# Designing a minibinder for a cyclin N-terminal domain-containing protein

The target was a cyclin N-terminal domain-containing protein from Oscillospiraceae, possibly a single domain of it. Its largely helical site included an acidic stretch around D27, a patch formed by F35, K39 and Y48, and a polar face bearing Q106 and N110.

Target sequence: MSEEKRAFVEDSDMKIAGSAPRQQPDDGEVAAMEFQHQKQNGNIERAYRLGQRLSDRFFVIDEILVKYASPRLLGNPVIESNAQVLFAFIVDTILEHGCPDSIIAQTALNYFHEQVRERSPRTYDTIVESGAFSLYLLCSRDERMSRSCIGDAFADSCDMEDDPDVVRLGDQLYREYFDVCKEELGRAEFVR

Starting binder, with 63 residues and three helices: MLRQLKFRLRFFVFENEEEIIEFARKILEDNGQDPDDFTDEDLKNIGENVGFRRLFREIRRLL

Predicted structure:
Amino acid sequence: MSEEKRAFVEDSDMKIAGSAPRQQPDDGEVAAMEFQHQKQNGNIERAYRLGQRLSDRFFVIDEILVKYASPRLLGNPVIESNAQVLFAFIVDTILEHGCPDSIIAQTALNYFHEQVRERSPRTYDTIVESGAFSLYLLCSRDERMSRSCIGDAFADSCDMEDDPDVVRLGDQLYREYFDVCKEELGRAEFVR
Amino acid sequence: MLRQLKFRLRFFVFENEEEIIEFARKILEDNGQDPDDFTDEDLKNIGENVGFRRLFREIRRLL
């Protein structure tokens, strides 16, 4: 190897040492690149629209509740509050599993929460502070549990765990709210 | 669980939306991107995502 090759290698070494590439992208690089990609393909705008539509549906879920609640449960503020929490859990679940990328899911979910908070700060606080999400999460992770697990968690969240009408209502609301959220997810037409 | 953790960590990481937006703008600039291509809402989502990623990494390091 001649001095010319040594000199070239030294130039390369200096350039490499002076501009050594990062070994791994950091969290900022990952998030920013993922977001830009989804913005360029139109999915970020679709995520905002989906979050808005889900929030619009959220504020009229009482229309479904009155169809299924027995007369003695109608107008019960504890049941109404916990139905809102159940719907918000389903939004979280549908977005996490149905969006093509986690940044899209996060964007839609954050916009949903922002719209709920803007319209009703009290309702937003109820959703965020509820312990019921942990109960619903356990149901979704236990493959051996029946769908009654959600109904039981709903009734427990209402402090009415011994009331079979409230258990049944929780299961009915789960199905109906899931269908609503799935419909809106399909309408988003995310680029895959 | 993650939502409740996110709620608490949001207030722990950022004092206000302006801080989130400026954080996101700097990240984009450092990454060779143009922050002016993004809306304020975009910037909030980018900044929050980065903040949560960094915080969860720190939590995992301590566990």

All structures were computed, and each effect reflects a model's assessment of the interface rather than a measurement. Each candidate was built from, and compared with, the best design so far, called the working design. All mutations were in the binder.

## D30R + Q33L

The predicted outcome of D30R + Q33L was a gain of affinity. In helix 2, D30 had lacked a steady partner, whereas R30 formed a salt bridge with target D13. In the following loop, L33 traded glutamine's hydrogen bonds for packing against target A32, M33 and Q36. The pose also shifted, bringing helix 1 against target E96 and L137, so neither mutation could be credited alone. This became the working design.

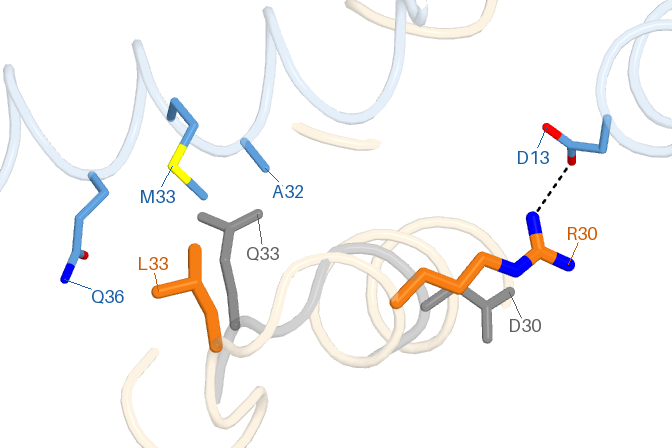
Q33L and D30R near target D13, A32, M33 and Q36, with old side chains gray, new ones orange and target residues blue. These views use one predicted model apiece and draw its polar contacts as dashes; a bond that most other predictions lack is treated as absent in the text.

## L5K + I27W + L33K

Set against the working design, L5K + I27W + L33K was predicted to be a far weaker binder. It could not be placed confidently on the target. L5 in helix 1, I27 in helix 2 and L33 had rested on target L137, G28 and the M33 region, respectively. Adding charge or bulk at these nonpolar contacts plausibly disrupted them.

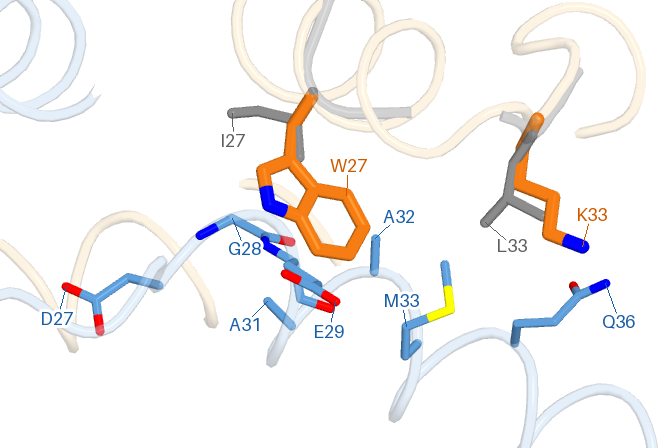
L33K and I27W overlaid on the earlier pose, near target G28, A32, M33 and Q36.

## V50T + G51L + F52Q

With V50T + G51L + F52Q, the binder was expected to bind better. In helix 3, T50 kept valine's contacts with target D27 and G28, L51 gave a formerly bare position a hydrophobic contact with target F8, and Q52, like phenylalanine, only grazed target Q106. Elsewhere, binder K6 paired with target E96, and binder R10 reached target L109 and N110. The added packing may have helped. All three mutations were carried forward.

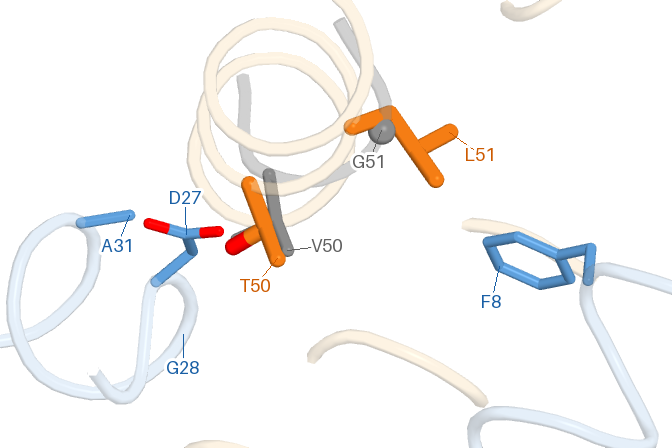
V50T and G51L beside target F8, D27, G28 and A31.

## F7L + L33T + D42W

Bearing F7L + L33T + D42W, the binder was predicted to bind much less strongly. No reliable pose emerged. F7 in helix 1 had touched target F133, and L33 target M33 and Q36. D42 in helix 3 had packed on target F35, paired with K39 and hydrogen-bonded to Y48. Tryptophan cannot replace a carboxylate, making it a likely culprit.

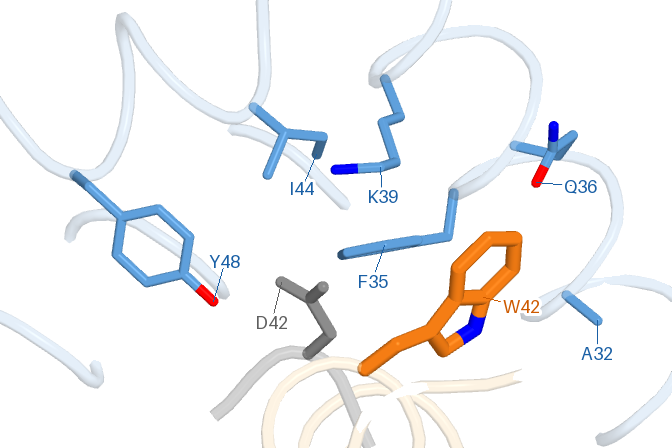
D42W among target F35, K39, I44 and Y48.

## F11E + N45Q + E48L

F11E + N45Q + E48L seemed to do little to predicted affinity. In helix 1, position 11 kept target Y124 but lost V128. In helix 3, the longer Q45 preserved side-chain hydrogen bonds to target Q106 and N110, while L48 replaced a hydrogen bond to N110 with packing. Retaining an amide at 45 may have cushioned the change. The working design stayed.

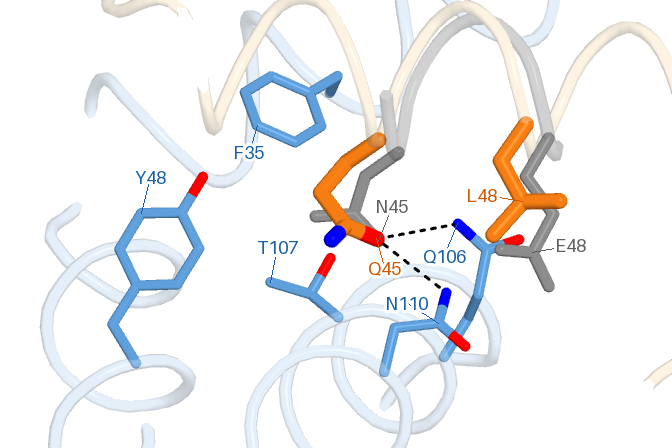
N45Q and E48L near target F35, Y48, Q106, T107 and N110.

## R53P + R54E

For R53P + R54E, predicted affinity declined sharply. P53 lost arginine's contact with target V30, and E54 put a negative charge near target D27, where R54 had packed. Proline lacks the backbone hydrogen a helix needs, so it may have distorted helix 3. This pair alone could not separate the two effects.

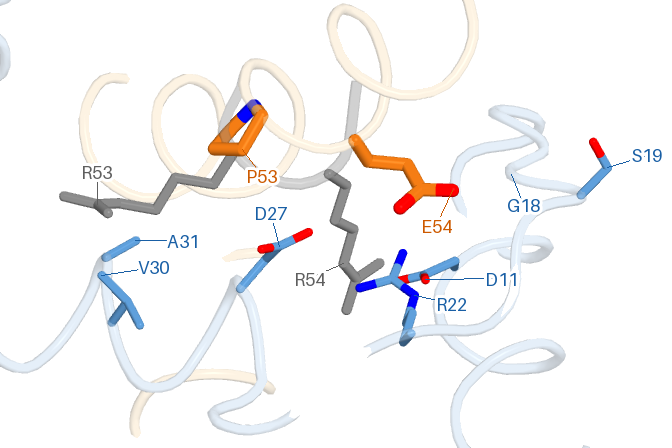
R53P and R54E near target D27, V30 and A31.

## E19L + R30A + R57L

The predicted outcome of E19L + R30A + R57L was a loss of affinity. Position 19 in helix 2 remained off the interface, and A30 gave up only glancing contacts with target I16 and D26. The clearest loss was in helix 3, where neutral L57 could not keep arginine's salt bridge to target D27.

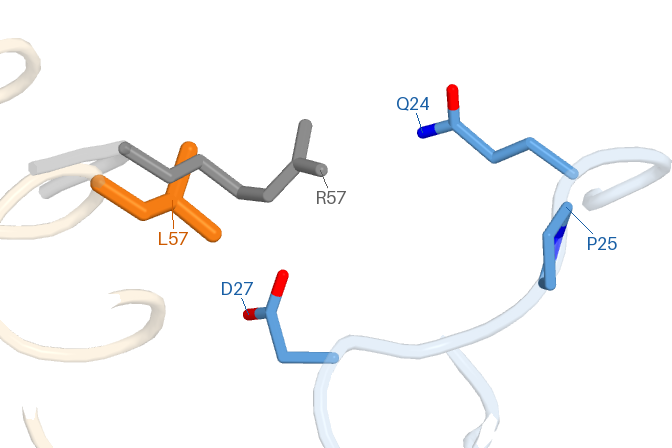
R57L beside target Q24, P25 and D27.

## K26L + L33Y + E48L

Compared with the working design, K26L + L33Y + E48L was a weaker binder in the model. Position 26 in helix 2 had no lasting contact either way. Y33 touched target A32 instead of M33, and both L48 and binder R10 lost hydrogen bonds to target N110. Since E48L had appeared in a neutral candidate, suspicion leaned toward the other mutations.

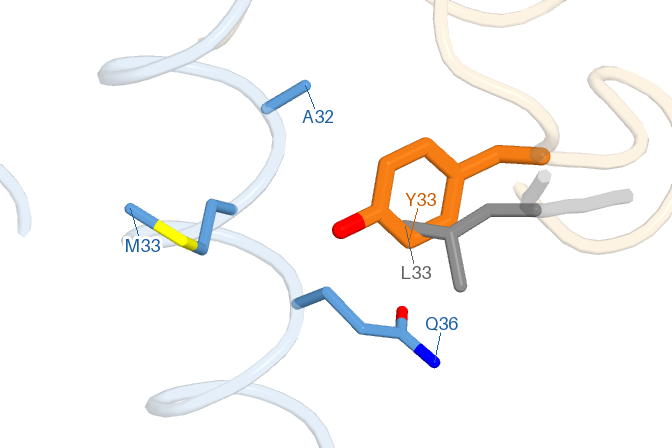
L33Y beside target A32, M33 and Q36.

## E19Q + L33I + R54P

With E19Q + L33I + R54P, the binder was expected to bind worse. Q19 stayed clear of the target, and I33 kept target Q36 but lost M33. P54 still touched target D27, but may have strained helix 3.

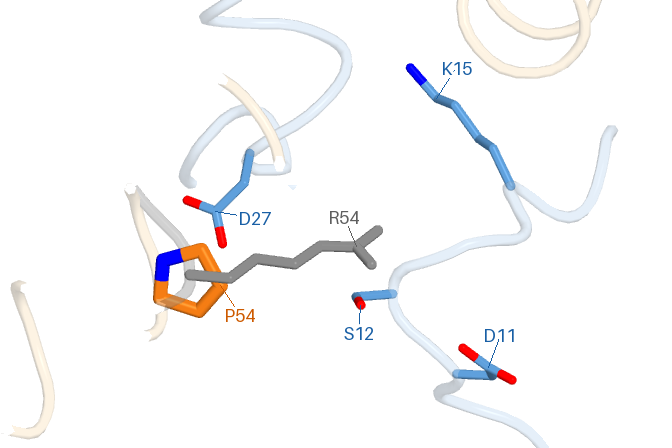
R54P near target D11, S12, K15 and D27.

## R10Y + L33P + I46W

Bearing R10Y + L33P + I46W, the binder was predicted to bind far less strongly. Its placement became uncertain. R10 in helix 1 had paired with target D92 and hydrogen-bonded to N110, and tyrosine removed its charge. Proline could have constrained the loop by target M33, while tryptophan may have crowded target F35, where I46 of helix 3 had sat.

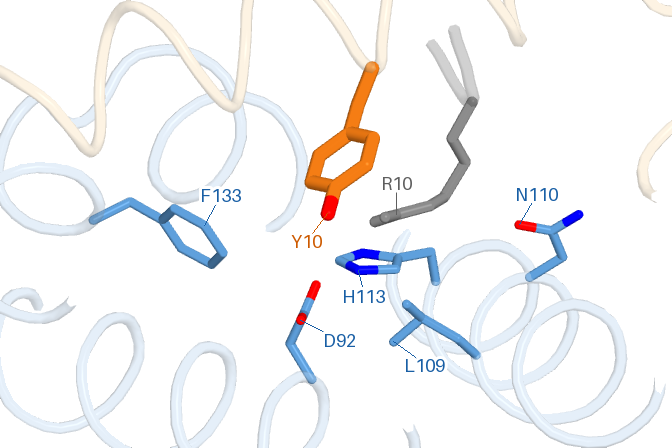
R10Y overlaid on the earlier pose, near target D92, L109, N110 and H113.

## F23Y + R57L

F23Y + R57L seemed to hurt predicted binding. Neither residue at position 23, in helix 2, engaged the target steadily, while L57 again lost the salt bridge to target D27. The recurrence suggested that this charge pair mattered, although R57L was never tried alone.

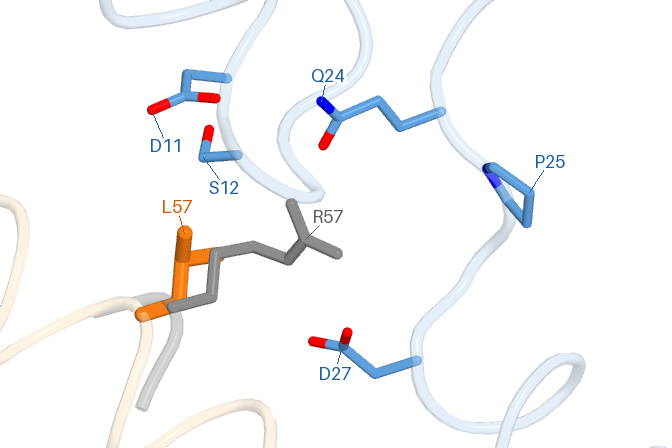
R57L near target Q24, P25 and D27.

## E15M + E19W + T50N

For E15M + E19W + T50N, predicted affinity fell. Positions 15, in helix 1, and 19 remained off the interface. N50 kept threonine's packing and added a hydrogen bond to the target G28 backbone, but binder R10 and N45 lost hydrogen bonds to target N110 and Q106. Those distant losses may have outweighed the local gain.

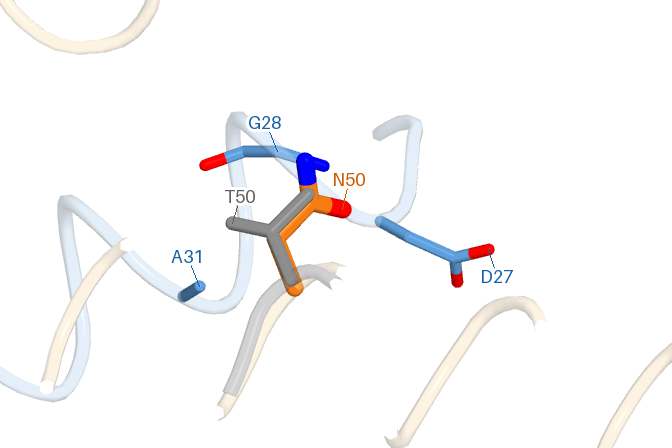
T50N beside target D27, G28 and A31.

## K44Y + R53Y

The predicted outcome of K44Y + R53Y was a large loss of affinity. In helix 3, Y44 exchanged a salt bridge with target E114 for packing on N110. Y53 kept target D27 but swapped V30 for A31 and I103. Binder K6 also lost target E96. Aromatic packing apparently compensated poorly for positive charge on this acidic surface.

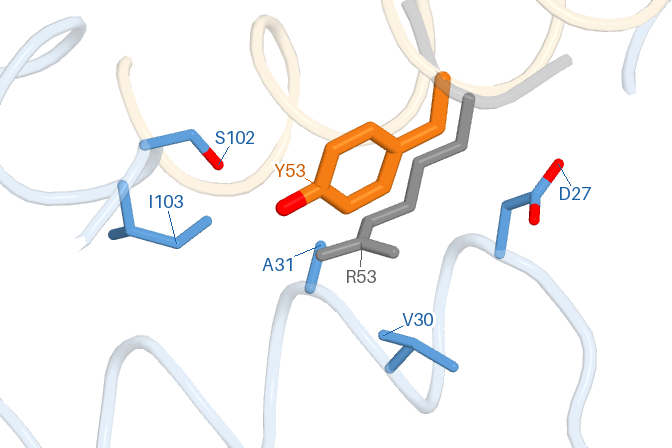
R53Y among target D27, V30, A31 and I103.

## F7Q + F11E + R54E

Set against the working design, F7Q + F11E + R54E was predicted to be a stronger binder. Q7 only brushed target F133, where phenylalanine had packed. E11 kept target V128 but lost Y124, and E54 lay against the like-charged target D27. The contacts did not explain the gain. It did suggest that proline had driven the earlier R53P + R54E loss. This became the working design.

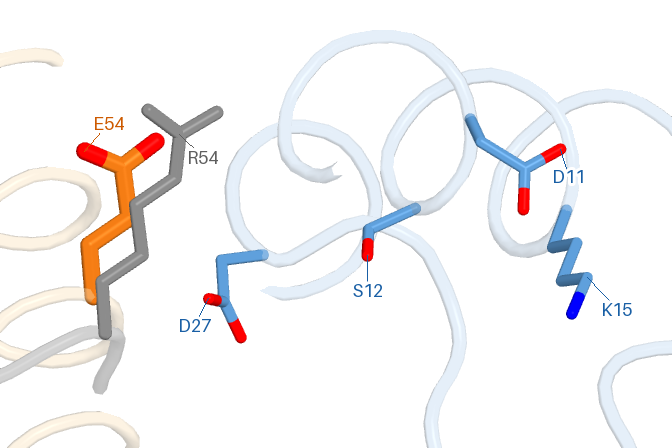
R54E near target D11, S12, K15 and D27.

## E11D + L28Q + D42S

With E11D + L28Q + D42S, the binder was expected to bind much worse. The model found no dependable pose. E11 had rested on target V128, and L28 in helix 2 had merely grazed target A32. Serine, like tryptophan earlier, removed the charge at 42 that paired with target K39, a plausible common cause.

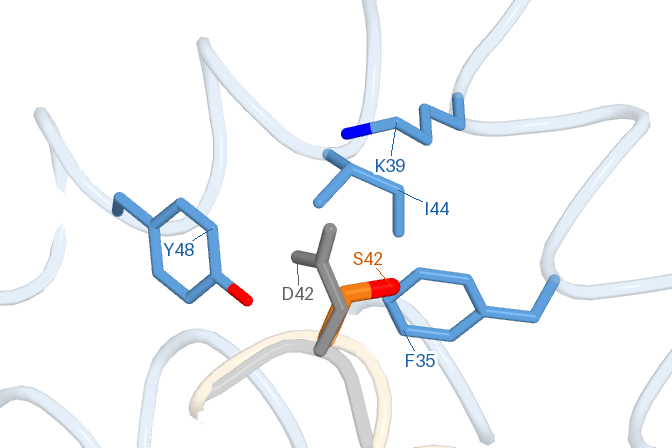
D42S overlaid on the earlier pose, near target F35, K39, I44 and Y48.

## F38K + R61T

Bearing F38K + R61T, the binder was predicted to bind far less strongly. Position 61, late in helix 3, had no steady partner either way. In the loop, K38 kept target F35 and hydrogen-bonded to Q36, but lost phenylalanine's packing on K39, whose positive charge may have repelled it. Binder E17 also lost its salt bridge to target R117.

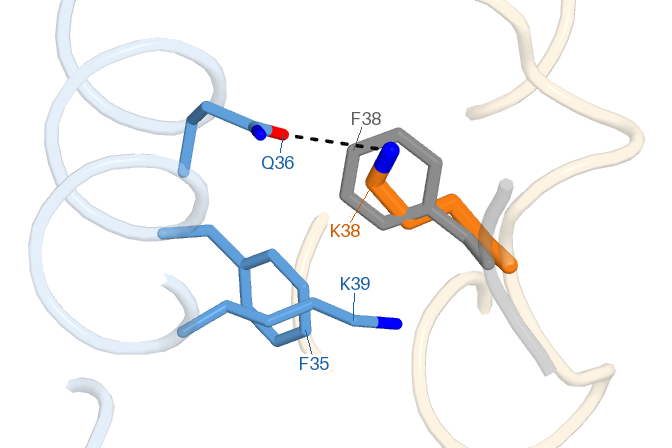
F38K beside target F35, Q36 and K39.

## E11D + E48N

E11D + E48N seemed to leave predicted affinity about the same. D11 moved from target V128 to a hydrogen bond with Y124, while N48 lost glutamate's hydrogen bond to target N110. These changes may have offset each other, and the working design stayed. The result also made E11D an unlikely sole cause of the earlier lost pose.

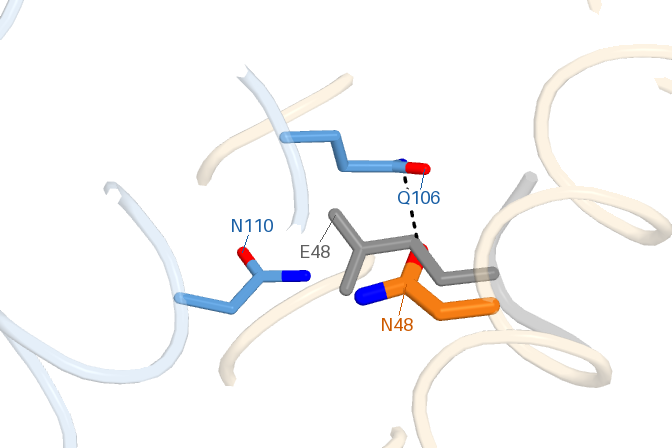
E48N beside target Q106 and N110.

## The final design

The best design carried F7Q + F11E + D30R + Q33L + V50T + G51L + F52Q + R54E. It had a confidently modelled interface and was predicted to bind far better than the start.

Final sequence: MLRQLKQRLREFVFENEEEIIEFARKILERNGLDPDDFTDEDLKNIGENTLQRELFREIRRLL

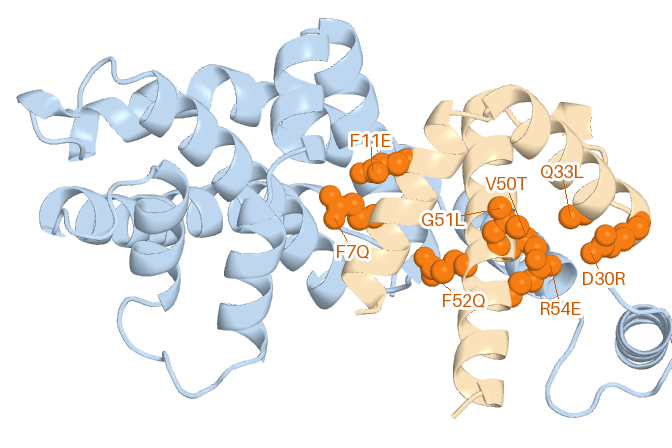
The final complex, with the target pale blue, the binder pale orange and side chains differing from the start as orange spheres.

## What this target wants

The predictions favored an interface centered on helix 3. Binder D42 supplied a carboxylate for target K39 and Y48, while F38 and I46 covered target F35 with hydrophobic side chains. Amides at binder 45 and 49 suited target Q106. Positive charge was favored at binder K44, facing target E114, and at R53 and R57, near target D27. In the loop, leucine at 33 suited target M33 and Q36.

Helix 1 added basic residues, with R3 and K6 meeting target D92 and E96 and R10 lying along target L109, N110 and H113. Binder positions 7, 11, 48 and 54 appeared more tolerant.

The predictions argued against proline within helix 3, removing the acid at 42, lysine at 38, neutralizing the basic residues facing target acids, and tryptophan at 27 or 46. Because mutations always came in groups, each position's preference remained an inference.